Interviewer: The target is a Zn-dependent hydrolase (glyoxylase) from Cyanobacteriota: MKSTLSTSQSLARLSKPPRLILSEIGASAAPHHPAIYAFPPNRDTLGGTAYFIVESSASGSVNILVDCPAWNETCQAFLQQHGGVQWLFLTHRNSIGQAQTVQQIFDCNIVMQEQEAYLLPGSKVTTFHHTLTLTPQTRAIWTPGHSPGSSCLYHSGFGGVLFTGRHLLPTPQGVLSPIRIPKTFHWQRQLNSVQKLIDEFSPDTLNIICPGANLGFLRGQLALEQGYDRIKNALATQTAGEK

The starting nanobody, numbered sequentially along its chain, is: EVQLVESGGGLVQAGGSLRLFCAASGFTFSDSDIAWLRQAPGKRREWVADIATNGNTLYADSVKDRFTISRDNAKNTVSLQMNSLKPEDTAIYFCARYIIPRPNTVTDSGDNQIYWGQGTQVTVSS

Designer: All structures and changes in binding here are predictions, not measurements.

Interviewer: What does the first trial, T57A+Y59L+P103Y, do to the nanobody?

Designer: The modelled interaction gets weaker. Originally, T57 in CDR2 grazes target A58, P103 in CDR3 grazes target N109, and binder Y59 has no consistent partner. The variant cannot be placed reliably, so the cause is unclear. The starting sequence remains the working design.

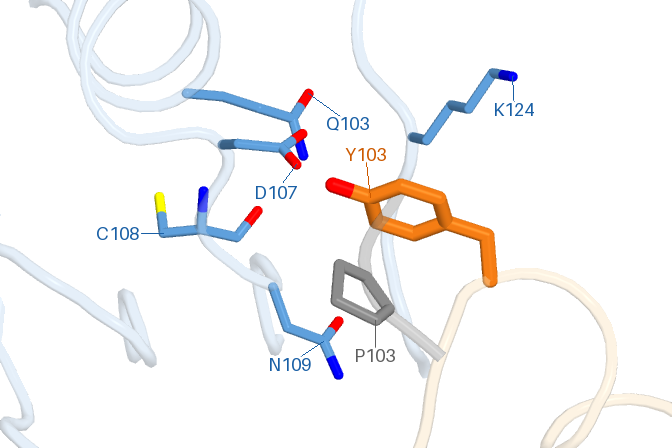
P103Y overlaid on the earlier pose, with the old side chain gray, the new one orange, and target residues including D107 and N109 blue. Here and below, any dashes link polar atoms that lie close in one sampled model; the description keeps to bonds found in a majority of the models.

Interviewer: What about D50Q+A52H+Y98V?

Designer: That is a large predicted loss. In CDR2, D50 hydrogen-bonds to the backbone of target A58, and A52 rests against target A58 and S59. In CDR3, Y98 meets target P136. No dependable pose survives. Larger CDR2 residues may crowd the target loop, or valine may fall short of the proline.

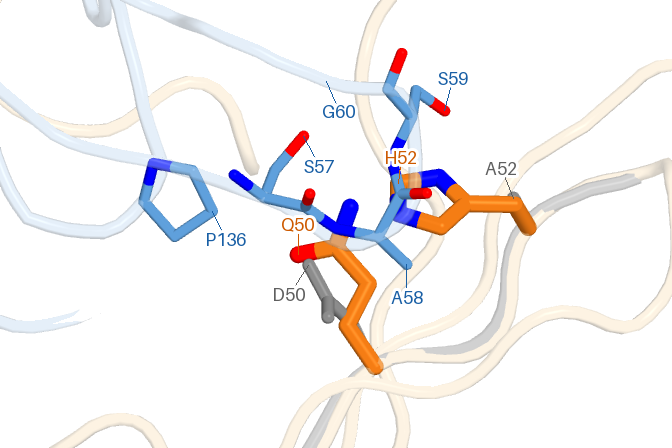
D50Q+A52H overlaid on the earlier pose, near target S57, A58 and S59.

Interviewer: And P101T+R102Y, in CDR3?

Designer: It is expected to reduce affinity sharply. P101 lies against target W87 and T126, and its backbone hydrogen-bonds to target N109, while R102 has no regular contact. The variant's placement is uncertain. Proline may help shape the loop, but this pair does not isolate its role.

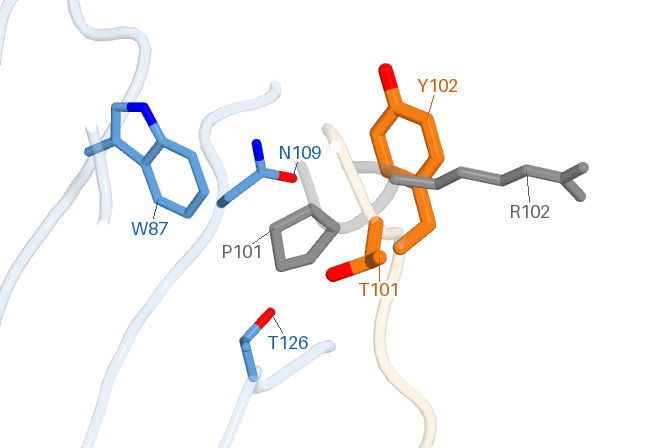
P101T+R102Y with target W87, N109 and T126.

Interviewer: How does D33Q+L58F+P101K fare?

Designer: By the model, it is far less likely to bind. Besides replacing that proline, it alters D33 in CDR1, which hydrogen-bonds to target S59, and L58 in CDR2, which nestles against target H32 and S56 through A58. Without a trustworthy new pose, any of the three could be responsible.

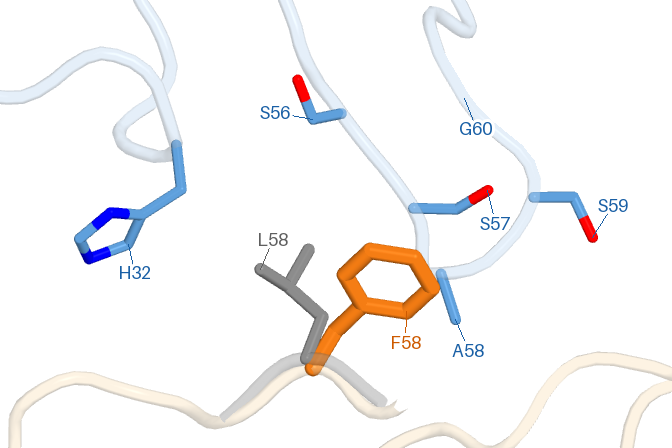
L58F overlaid on the earlier pose, beside target H32, S56, S57 and A58.

Interviewer: What happens with R102L+V106I+T107Y?

Designer: Predicted binding is about the same, so the working design stays. These CDR3 positions had little contact before. Now I106 meets target K124 and V125, Y107 meets target W87 and N109, and the backbones of L102 and Y107 hydrogen-bond to target N109 and T126, respectively. However, I100 leaves target W87 and P101 leaves target T126, which may offset the additions.

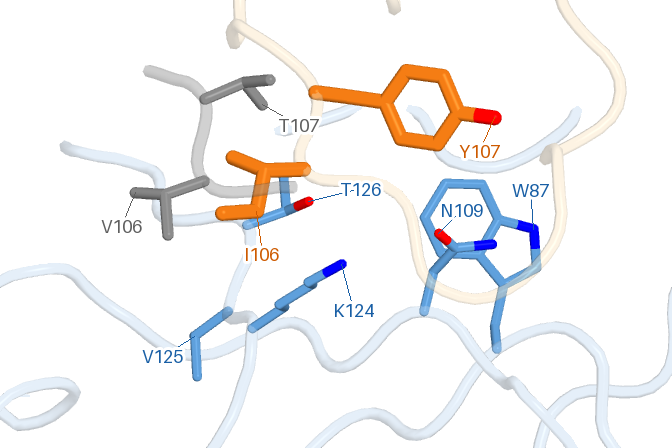
V106I+T107Y with target W87, N109 and K124 through T126.

Interviewer: And T57Y+T105R?

Designer: The modelled interaction is essentially unchanged, and neither substitution is kept. Tyrosine at binder position 57 only skims target A58, as threonine did. In CDR3, T105 brushed target V125 and T126, and arginine finds no lasting partner. Both positions appear peripheral.

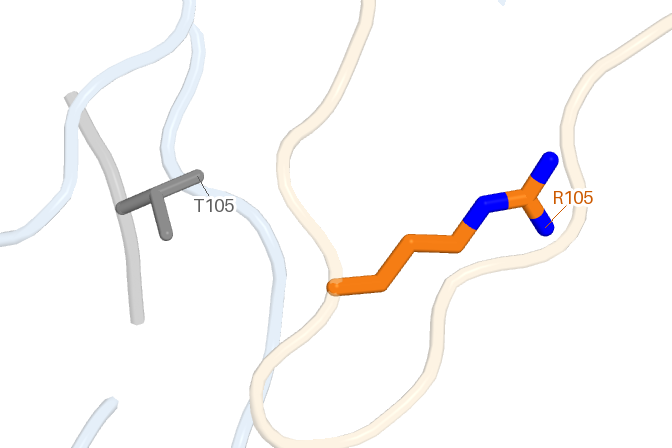
T105R, with the old binder overlaid on the new pose and no target residue close enough to draw.

Interviewer: What comes of Y98W+I99N+T107F?

Designer: A predicted gain, and it becomes the working design. W98 keeps tyrosine's contact with target P136 and also reaches target S57 and V62. Where T107 hardly touched, F107 lies against target W87 and T126, with a backbone hydrogen bond to the latter. Binder position 99 stays unengaged, while framework L37 and R44 pick up target P136 and S156, respectively. The larger rings plausibly bury more surface, though neither can be credited alone.

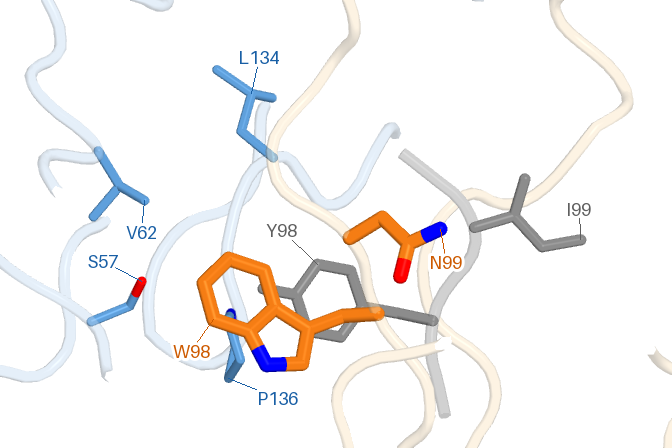
Y98W+I99N with target S57, V62, L134 and P136.

Interviewer: From there, what does D50L+F107S do?

Designer: It is expected to hurt badly. Leucine's side chain cannot make D50's hydrogen bond to target A58, and serine lacks the ring that F107 sets against target W87. Either loss could matter, but the variant has no credible pose to confirm this.

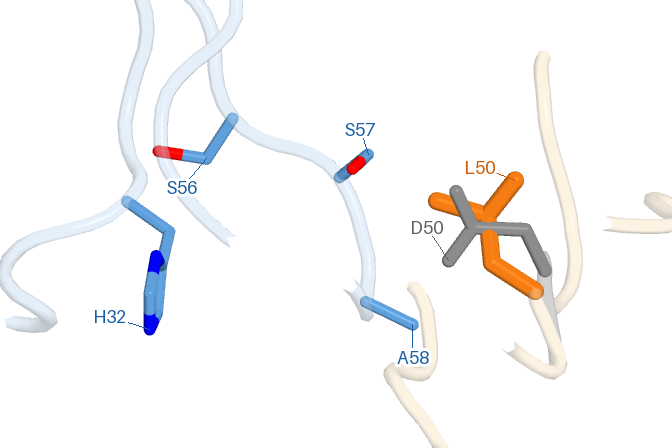
D50L beside target H32, S56, S57 and A58.

Interviewer: How about D33T+W98I+F107M?

Designer: The modelled interaction gets much weaker. T33 loses the hydrogen bond to target S59, and I98 retains target P136 but gives up S57 and V62. M107 still touches target W87 and keeps the backbone bond to target T126, with less packing there. Shorter reach and the missing rings probably loosen the fit.

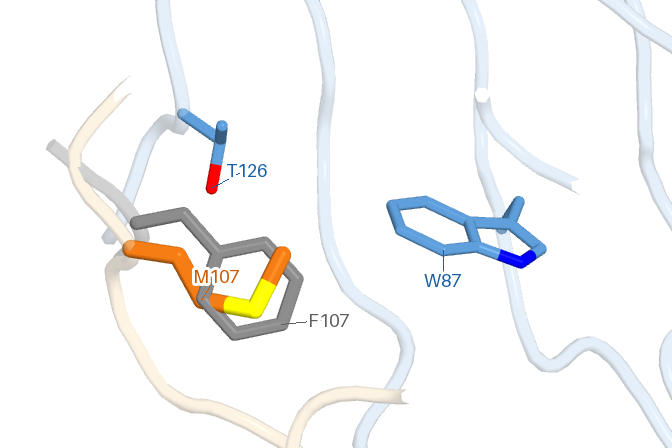
F107M with target W87 and T126.

Interviewer: And Y59R+I100A?

Designer: This pair is expected to enhance affinity, and both join the working design. Binder position 59 has no stable contact before or after. I100 had been resting on target S59 and V62, which alanine scarcely reaches, and some packing elsewhere disappears too. The contacts do not explain this gain.

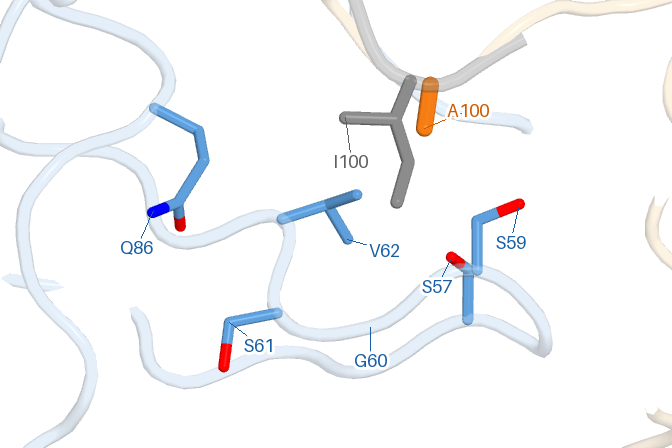
I100A near target S59, V62 and Q86.

Interviewer: What is the result of D33E+W98F+N104G?

Designer: A large predicted loss. E33 still hydrogen-bonds to target S59. In CDR3, G104 gives up asparagine's packing against target D107 and K124 but has backbone hydrogen bonds to both. F98 touches only target P136, whereas tryptophan also reached target S57 and T135. That resembles the shrunken contact with isoleucine, suggesting that size matters here, although the other substitutions may contribute.

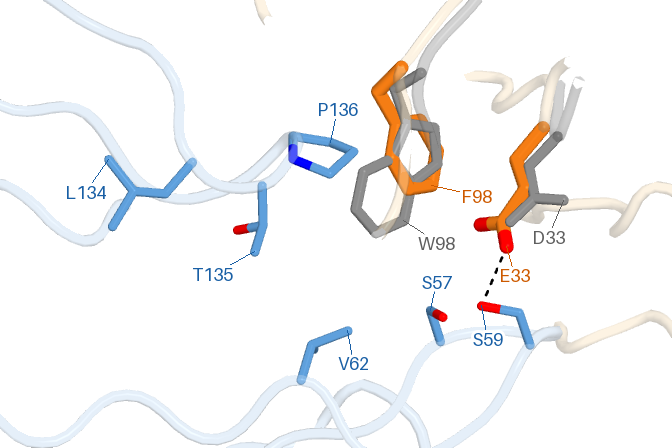
D33E+W98F with target S57, S59, T135 and P136.

Interviewer: Where does A52M+N56L+P103N lead?

Designer: To a design much less likely to bind, by the model. Binder A52 sits against target A58 and S59, while N56 lightly touches target A58, and P103 target D107 and N109. No convincing pose emerges. Methionine, like histidine earlier, may be too bulky at position 52, and losing proline could also loosen CDR3.

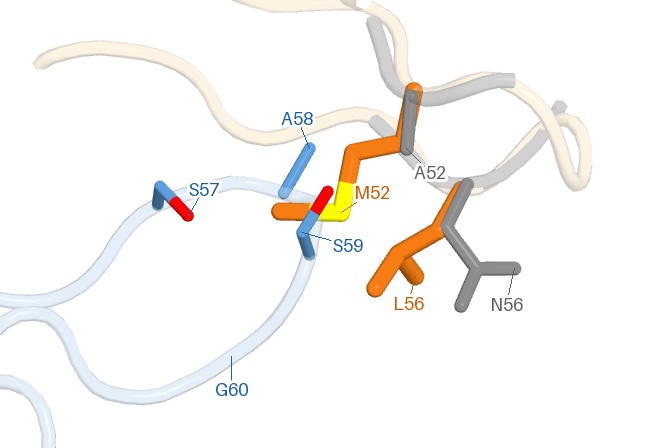
A52M+N56L overlaid on the earlier pose, by target S57 through G60.

Interviewer: What about P101A+N104R?

Designer: Predicted affinity falls steeply. A101 makes a backbone hydrogen bond to target N109 but loses proline's packing against target Q86 and W87. R104 loses asparagine's contacts with target D107 and K124. Binder R102 and V106 also lose contacts, suggesting that this stretch of CDR3 shifts.

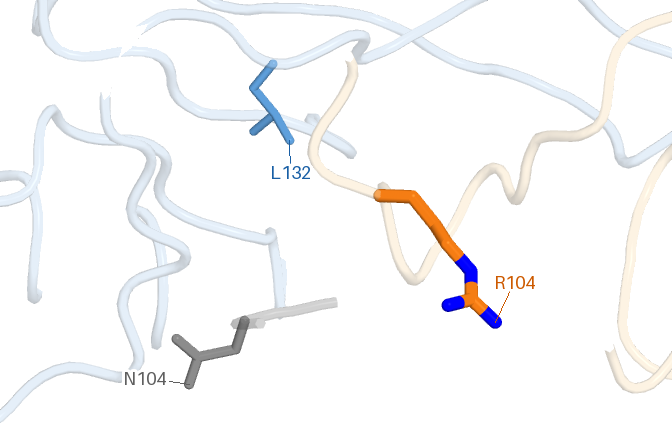
N104R near target L132, with the old binder overlaid on the new pose.

Interviewer: And N104G+Q113N+I114V?

Designer: The modelled interaction gets stronger, and all three are kept. Late in CDR3, Q113 had no persistent contact in the working design. N113 pairs backbone to backbone with target T133 and hydrogen-bonds to the backbone of target L134. V114 keeps isoleucine's contacts with target T133 and P136 and adds T135. Binder N112 gains a hydrogen bond to target T133, and framework W116 meets target P136. A closer fit along this strand may outweigh G104's now faint contact with target D107 and K124.

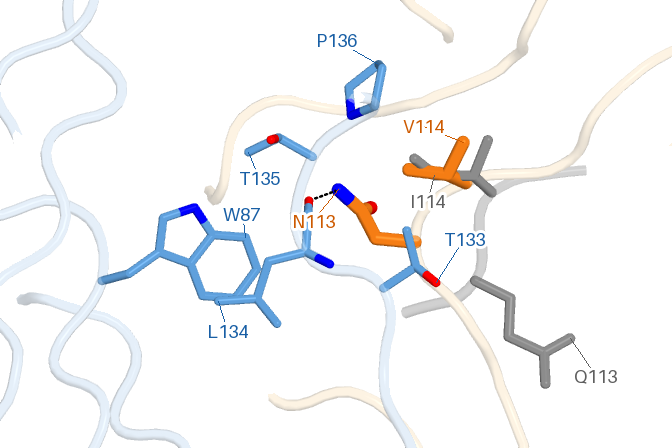
Q113N+I114V with target W87 and T133 through P136.

Interviewer: Which design is best overall?

Designer: The one carrying Y59R+Y98W+I99N+I100A+N104G+T107F+Q113N+I114V, a large predicted gain over the start with a confidently modelled interface: EVQLVESGGGLVQAGGSLRLFCAASGFTFSDSDIAWLRQAPGKRREWVADIATNGNTLRADSVKDRFTISRDNAKNTVSLQMNSLKPEDTAIYFCARWNAPRPGTVFDSGDNNVYWGQGTQVTVSS

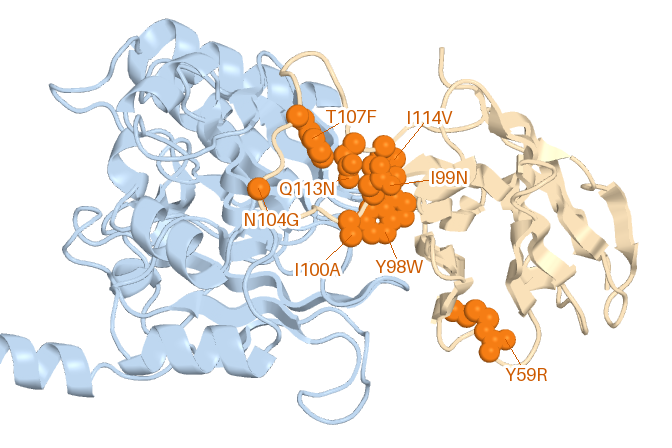
The whole final complex, with the target pale blue, the binder pale orange, and side chains that differ from the start as orange spheres.

Interviewer: What does this target want from a binder?

Designer: Since substitutions came in groups, individual preferences are inferences. Around target A58 and S59, the predictions favor hydrogen-bonding aspartates at binder positions 33 and 50, a small alanine at 52 and leucine at 58. In CDR3, they favor a broad tryptophan at 98 spanning target S57, V62 and P136, with proline at 101 and phenylalanine at 107 against target W87. Along the target's T133 to T135 strand, they favor hydrogen bonds to the backbone from N112 and N113, beside a compact, nonpolar V114.

They disfavor combinations that enlarge binder position 52, shrink 98, or replace P101 or either aspartate. Extra contacts alone do not guarantee a predicted gain, particularly when others are lost in exchange.